Design review of a nanobody against a VRR-NUC domain-containing protein

Target sequence, from unclassified Caudoviricetes and possibly a single domain: MRAFKVLLYLPLEATIMLERDVVKSIMNMLKKEYPGFWFKTHGGPFQIAGLPDILGCHKGKFIGIEVKLPGKEKNLTQKQKDIINKINLAGGIAFMATSAEYTRRRLHEKFRKTPTIPRRTRRSV

Starting nanobody sequence: QVQLVESGGGLVQAGGSLRLSCAASRRLDNLDAMAWFRQAPGKEREFVAKIDLVGDTKTYGDSVKGRFTISRDNAEYLVYLQMDSLKPEDTAVYYCAAGFFPFGGFDEGDVIYWGQGTQVTVSS

Predicted complex (target, then binder):
């Protein structure tokens, strides 16, 4: 068998997007642009049901990111929604994301302070 | 704890317009979506409109598309529902709602905070 026949039978990996590839892309972006502590939640024998795929801490905020493939956003389970709700209600930041660019945009908005400008409530004294 | 307060309801003639407002009692920095639901007498509560607070995606129920417009004012922590070309079947109590899910099938189970409701009555 010549090497050319082996190459002709290989599938094109570039046409298959897996959720783990999206997770890796988001993790790479987070480590470069959002300094803190970041980890993936796979492989624990005591994992809580619905735990986000990515957990971390940035600027004192607990952050959870549930990852879905683009076009599969409706695959978010009720247990995943419940955990996202719990994190947000506790003062953390949690959301579902489909790409590193989407994640960057969401974190930019969440960490952008909207100033409450005291000058709009000027004293008349 | 966030409280939502609706205003702008009332009586209007068919073909008329109303603008509903929803004000939050506290900052909504962590909320991802706000929505309007309505409940007519003897009917189940139904979805009317949603706006994503991160990004600019707006979603409407089929019965109100082209007649209703959802918008927000970030400086005032306000969400609006502009209701044009009103019909008697639009008569309902309208509820403001907020939650953390900007995507997908938005239903009552996705709502974290509810307003108390405001009555809209459209006379024929």
């Amino acid at each position: 068998m010549r090497a050319f026949k082996v190459l002709l039978y290989l599938p094109l990996e570039a046409t298959i997007m897996l959720e783990r590839d999206v997770v890796k892309s988001i993790m790479n972006m987070l480590k470069k642009e959002y300094p803190g502590f970041w980890f993936k939640t796979h492989g624990g024998p005591f994992q809580i049901a619905g735990l986000p795929d990515i957990l971390g801490c940035h600027k004192g905020k607990f952050i959870g990111i549930e990852v879905k493939l683009p076009g599969k956003e409706k695959n978010l389970t009720q247990k995943q929604k419940d955990i996202i709700n719990k994190i947000n209600l506790a003062g953390g930041i949690a959301f579902m994301a489909t790409s590193a660019e989407y994640t960057r945009r969401r974190l930019h908005e969440k960490f952008r302070k909207t100033p409450t400008i005291p000058r709009r409530t000027r004293r008349s004294v | 704890q966030v409280q939502l307060v609706e205003s702008g309801g009332g009586l209007v003639q068919a073909g008329g317009s109303l603008r509903l407002s929803c004000a939050a009692s506290r900052r909504l920095d962590n909320l991802d979506a706000m929505a309007w639901f309505r409940q007519a007498p003897g009917k189940e509560r139904e979805f009317v409109a949603k706006i994503d607070l991160v990004g600019d995606t707006k979603t409407y129920g089929d019965s109100v598309k082209g007649r209703f417009t959802i918008s927000r004012d970030n400086a005032e922590y306000l969400v609006y529902l502009q209701m044009d070309s009103l019909k008697p079947e639009d008569t309902a109590v309208y509820y403001c709602a907020a939650g953390f899910f900007p995507f997908g099938g938005f239903d009552e189970g996705d709502v974290i905070y509810w307003g108390q409701g405001t009555q809209v009555t459209v006379s024929s």

The site was mostly helical. On the target, Leu76, Lys81, Ile84, Asn85, Asn88 and Leu89 met the nanobody's CDR3 loop, as did Glu73, Met96 and Tyr102. A charged stretch including Arg105, Arg106, Glu109 and Lys110 faced CDR1 and CDR2. Every binding outcome here was inferred from predicted structures, with nothing measured. Numbering is sequential along each chain, without an antibody scheme, and all replacements were in the binder.

Step 1. Leucine went in place of both Val54, which lay against target Arg106 and Glu109, and Phe101, which covered Leu76, Lys81, Ile84 and Asn85. Computed binding went up, making this the baseline, the best design so far, on which the next step was built. Leu54 added target Tyr102 and Arg105, while Leu101 kept only Lys81 and Ile84. The longer reach at 54 may have outweighed that loss.

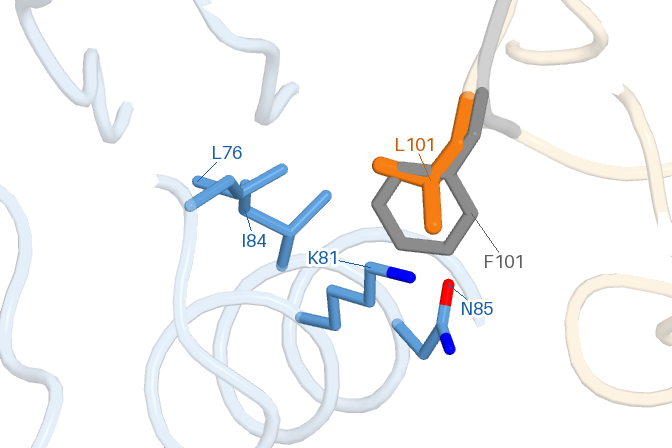
Leucine (orange) in place of Phe101 (gray), with target Leu76, Lys81, Ile84 and Asn85 (blue). Only one of the repeated predictions is pictured each time, with dashes for its possible hydrogen bonds; some don't hold up in repeat predictions, and the text doesn't count them.

Step 2. Serine went in place of Asn30 and phenylalanine in place of Leu31. Asn30 had hydrogen-bonded to the target backbone at Asn88 and Gly92 and made a backbone bond with Lys110, which Leu31 grazed. Computed binding was about level, and the baseline stayed. The nanobody shifted: Ser30 kept only the Lys110 bond, Phe31 made a backbone bond with target Arg106, and binder Asp29 approached the like-charged target Glu109. Gains and losses may have cancelled.

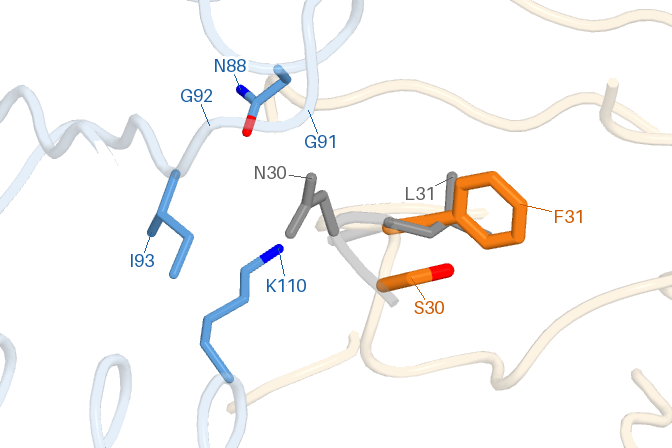
Serine and phenylalanine in place of Asn30 and Leu31, with target Asn88, Gly92 and Lys110.

Step 3. Lysine went in place of Arg26, which had no steady contact, and threonine in place of Ile112, which rested on target Asn85. The pair underperformed in silico and was dropped. No reliable binding geometry emerged, leaving the cause unclear.

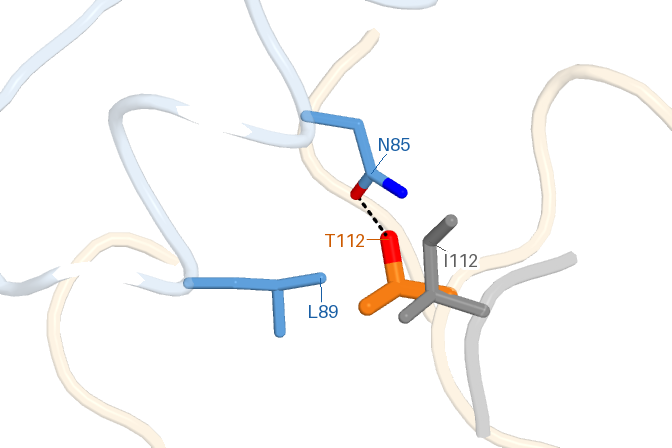
Threonine in place of Ile112, with target Asn85 and Leu89.

Step 4. Tryptophan went in place of Leu101, which sat against target Lys81 and Ile84. This was predicted to destabilize the complex severely, so leucine stayed. The nanobody could no longer be placed with confidence, suggesting that the double ring was too bulky for this patch.

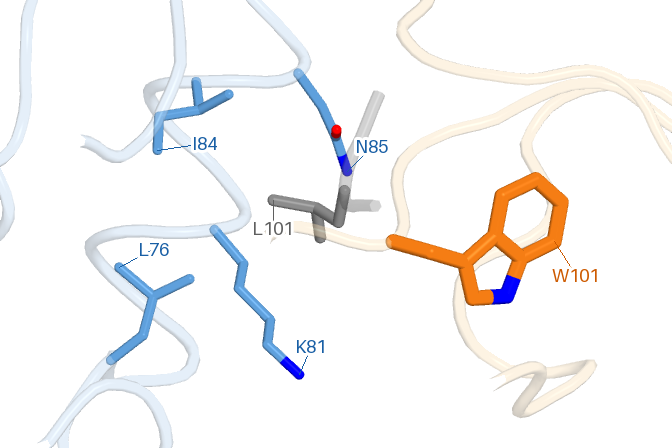
Tryptophan in place of Leu101, with target Leu76, Lys81, Ile84 and Asn85.

Step 5. Threonine went in place of Gly55, which only brushed target Arg105. The replacement was predicted to stabilize the complex and was kept. Thr55 lightly touched target Tyr102 as well, while binder Asn30 lost its bond to target Gly92. These contacts explained little; threonine may have made CDR2 less flexible.

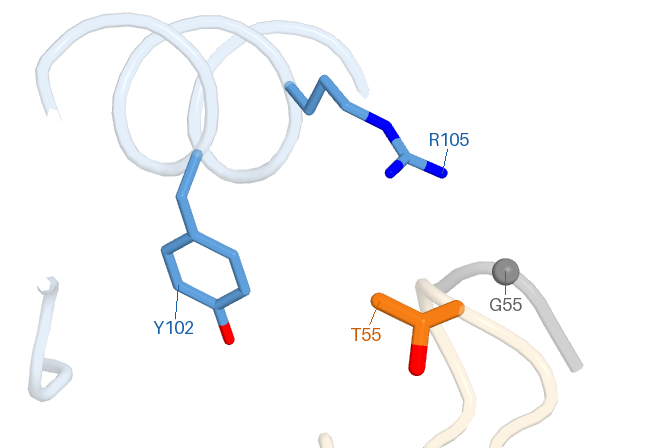
Threonine in place of Gly55, with target Tyr102 and Arg105.

Step 6. Serine went in place of Asp29, which leaned on target Lys113, and phenylalanine in place of Leu101, which met Lys81 and Ile84. This design outperformed the baseline in silico and succeeded it. Phe101 regained target Leu76 and Asn85, while Ser29 only skimmed Lys113 and binder Phe100 lost Asn85. The ring's wider coverage was a plausible cause, though neither replacement was tested alone.

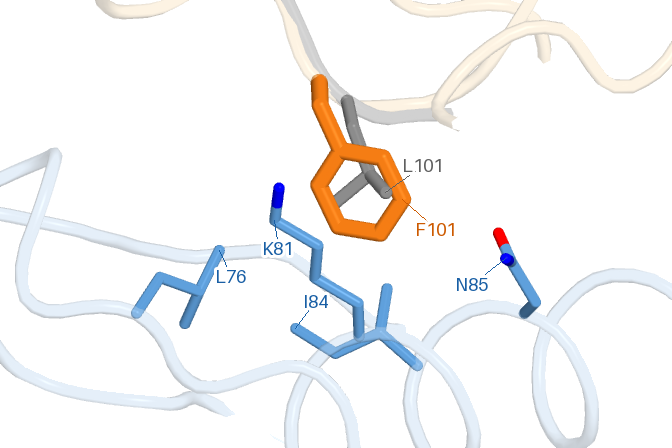
Phenylalanine in place of Leu101, with target Leu76, Lys81, Ile84 and Asn85.

Step 7. Tryptophan went in place of Phe100, which touched target Asn88, and tyrosine in place of Phe101, which spanned Leu76, Lys81, Ile84 and Asn85. Computed binding went down, and both phenylalanines stayed. Trp100 added target Asn85 and Leu89; Tyr101 hydrogen-bonded to the Glu73 backbone but left Ile84 and Asn85. The polar bond may have been a poor trade for that packing.

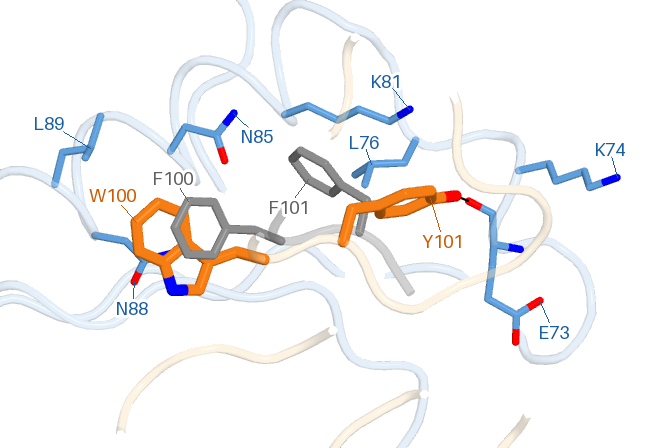
Tryptophan and tyrosine in place of Phe100 and Phe101, with target Glu73, Leu76, Lys81, Asn85, Asn88 and Leu89.

Step 8. Valine went in place of Ile112, a neighbour of target Asn85. It roughly matched the baseline in silico and was not adopted. Val112 met target Leu89 instead, apparently an even exchange.

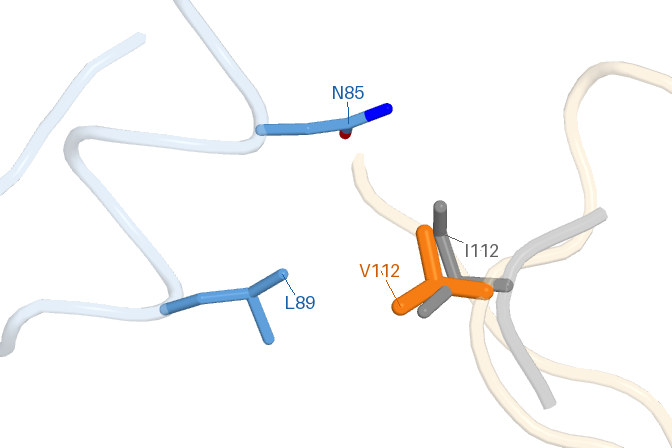
Valine in place of Ile112, with target Asn85 and Leu89.

Step 9. Threonine went in place of Leu53 and leucine in place of Phe106; neither original touched the target consistently. Computed binding went up, and both were carried forward. Thr53 grazed target Arg106, while Leu106 still had no steady partner. Elsewhere, binder Ser29 hydrogen-bonded to target Glu109, and binder Arg27 settled against target Arg112 despite their like charges. The benefit may have come indirectly, through loop positioning.

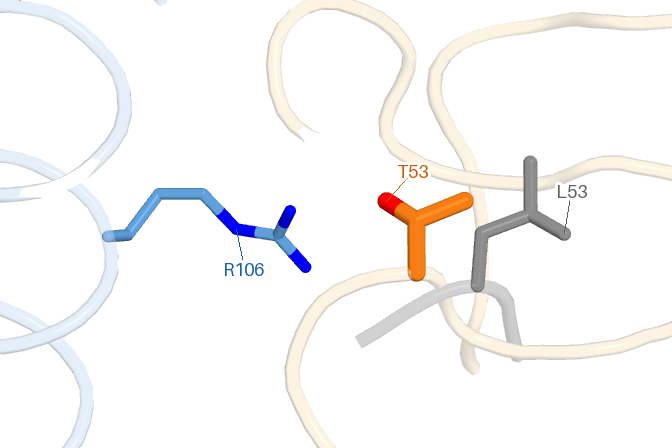
Threonine in place of Leu53, with target Arg106.

Step 10. Tryptophan went in place of Thr55, which skimmed target Tyr102 and Arg105, and isoleucine in place of Tyr113, which brushed Leu89. The pair underperformed badly in silico and was discarded. Trp55 pressed against Tyr102 and Arg105, Ile113 made no lasting contact, and the new contacts of binder Arg27 and Ser29 disappeared. Crowding at 55 was one possible cause.

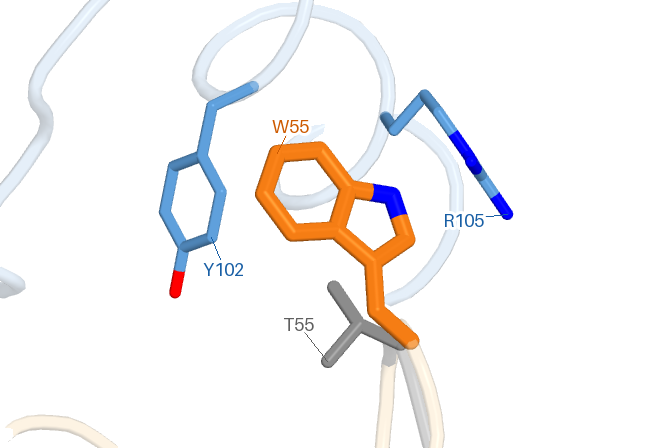
Tryptophan in place of Thr55, with target Tyr102 and Arg105.

Step 11. Tryptophan alone went in place of Thr55, beside target Tyr102 and Arg105. Computed binding went down sharply, leaving the baseline unchanged. Trp55 again made fuller contact with both, so this replacement sufficed for a large loss despite the added packing. Its bulk probably suited the space poorly.

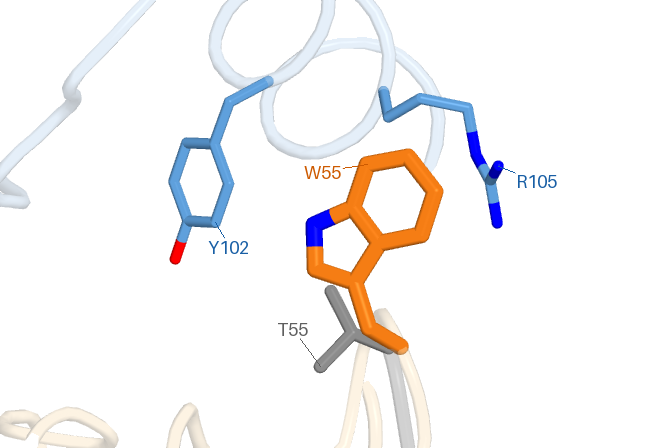
Tryptophan in place of Thr55, with target Tyr102 and Arg105.

Step 12. Isoleucine went in place of Asn30, which had a backbone hydrogen bond with target Lys110. Predicted stability hardly moved, and asparagine stayed. The bond survived, presumably because it needed no particular side chain.

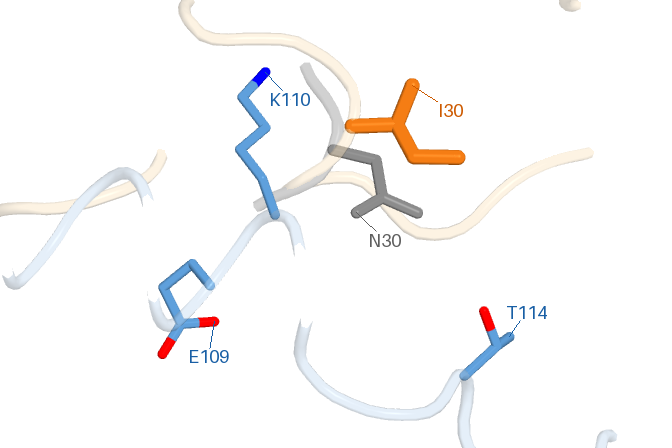
Isoleucine in place of Asn30, with target Glu109, Lys110 and Thr114.

Step 13. Proline went in place of Gly105, which had no regular target partner. Computed binding held about steady, so the baseline stood. Pro105 found no partner either; the loop seemed to tolerate its rigid ring without benefiting.

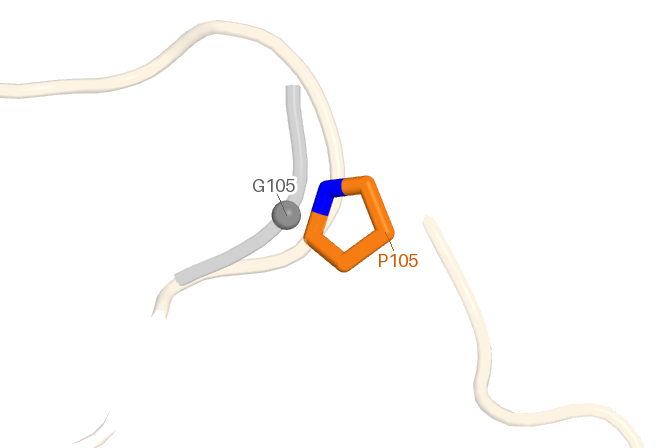
Proline in place of Gly105, with no target residue near enough to draw.

Step 14. Serine went in place of Asp52, which formed a salt bridge with target Arg106, and leucine in place of Pro102, which lightly touched target Tyr102 and Arg106. Together they were predicted to destabilize the complex greatly, and neither was kept. No dependable arrangement was found. Losing the negative charge, the proline's constraint on CDR3, or both could have been responsible.

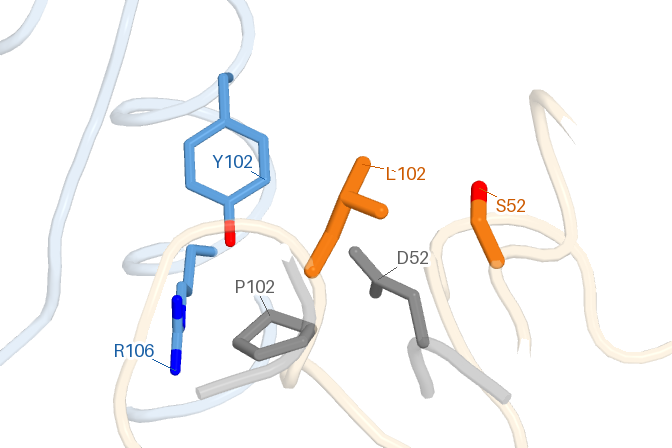
Serine and leucine in place of Asp52 and Pro102, with target Tyr102 and Arg106.

Step 15. Aspartate went in place of Asn30, backbone-bonded to target Lys110, and alanine in place of Pro102, at the edge of target Tyr102 and Arg106. The design underperformed in silico and was set aside. Those contacts persisted, but binder Ser29 lost its bond to target Glu109. Aspartate may have repelled that glutamate, or alanine may have loosened CDR3.

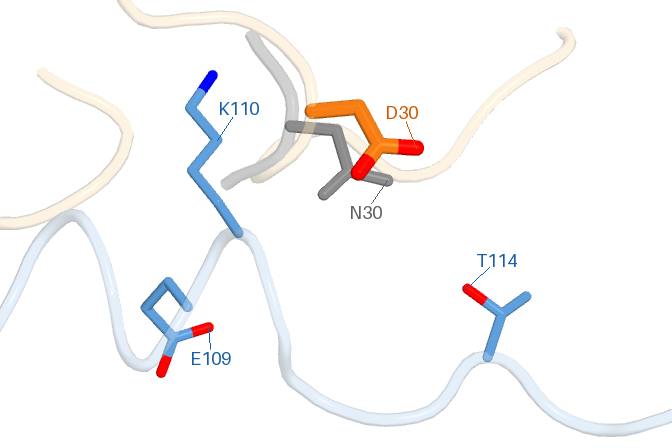
Aspartate in place of Asn30, with target Glu109, Lys110 and Thr114.

Step 16. Methionine went in place of Arg27 and histidine in place of Phe103. Arg27 had lain against target Arg112 and hydrogen-bonded to the backbone of Glu109, Arg112 and Lys113; Phe103 had covered target Glu73, Met96 and Tyr102. Computed binding went down steeply, and both replacements were dropped. The nanobody moved, Met27 had no steady contact, His103 lost Tyr102, and binder Ser29 and Leu54 lost hydrogen bonds. Removing arginine's bond donors or making the ring more polar could each have contributed.

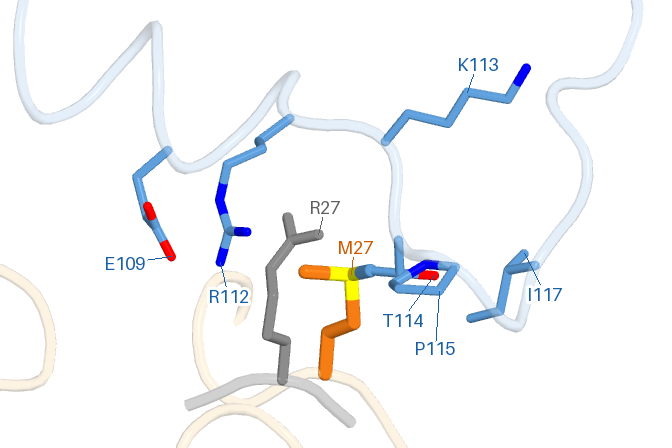
Methionine in place of Arg27, with target Glu109, Arg112 and Lys113.

Step 17. Aspartate went in place of Thr55, which grazed target Tyr102 and Arg105, and serine in place of Gly99, which lacked a steady contact. Predicted to stabilize the complex, the pair entered the baseline. Asp55 just reached Arg105, and Ser99 gained no partner. Binder Ile112 added target Leu89, while binder Leu54 lost its backbone bond with Arg105. Charge attraction or a firmer CDR3 may have helped, although Asp55 formed no salt bridge.

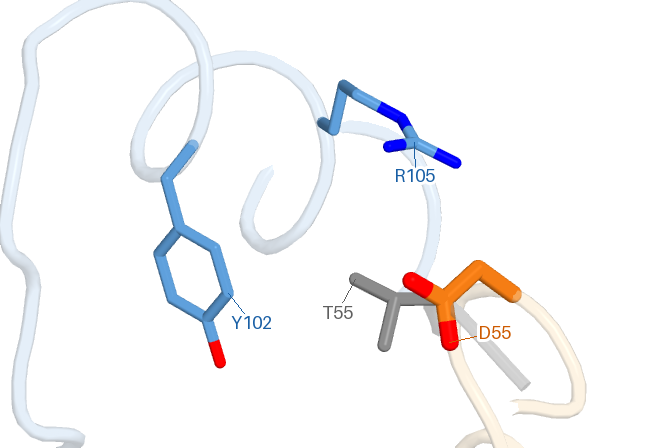
Aspartate in place of Thr55, with target Tyr102 and Arg105.

Step 18. Methionine went in place of both Phe100, on target Asn88, and Phe101, across Leu76, Lys81, Ile84 and Asn85. The design underperformed by a wide margin in silico, and the baseline remained. Met100 kept Asn88 and binder Leu54 regained its bond with target Arg105, but Met101 lost Leu76 and Asn85. Flexible chains probably substituted poorly for flat rings.

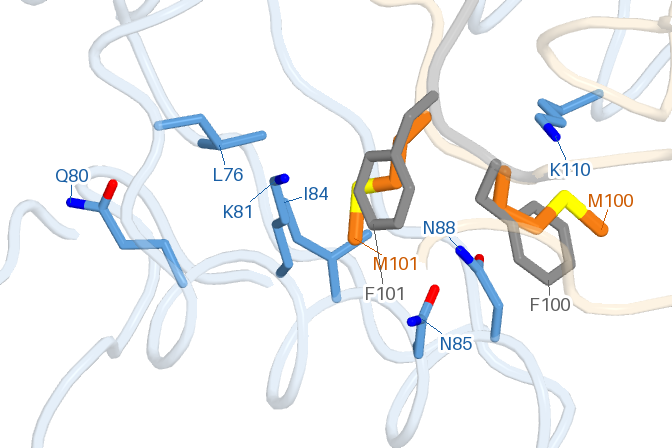
Methionine in place of Phe100 and Phe101, with target Leu76, Lys81, Ile84, Asn85 and Asn88.

The best design came from step 17 and far outperformed the start in silico. It carried Ser29, Thr53, Leu54, Asp55, Ser99 and Leu106, and its interface was confidently predicted.

Final sequence: QVQLVESGGGLVQAGGSLRLSCAASRRLSNLDAMAWFRQAPGKEREFVAKIDTLDDTKTYGDSVKGRFTISRDNAEYLVYLQMDSLKPEDTAVYYCAASFFPFGGLDEGDVIYWGQGTQVTVSS

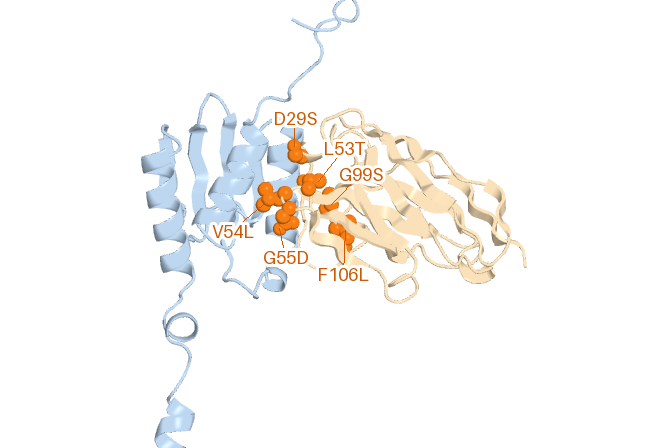
The final complex, with the target pale blue, the binder pale orange and side chains differing from the start as orange spheres.

Against this target, the predictions favored hydrophobic packing from CDR3. Binder Phe101 covered the target patch around Leu76 and Ile84 more fully than leucine, tyrosine or methionine. Binder Phe100 met target Asn88, Phe103 met Glu73, Met96 and Tyr102, and Ile112 and Tyr113 shared Leu89. In CDR2, leucine at 54 reached across target Tyr102, Arg105 and Arg106.

The favored design also matched charges. Binder Asp32 formed salt bridges with target Arg106 and Lys110, Asp52 with Arg106, Asp110 with Lys81 and framework Glu76 with Arg112, while binder Arg27 held target Glu109 and nearby backbone. None of these charges was tested alone.

The predictions favored a small polar or acidic residue at binder position 55 and argued most clearly against tryptophan at 55 or 101. Less certainly, because the replacements were paired, they favored leaving binder Arg27, Asp52, Pro102 and the phenylalanines at 100, 101 and 103 intact.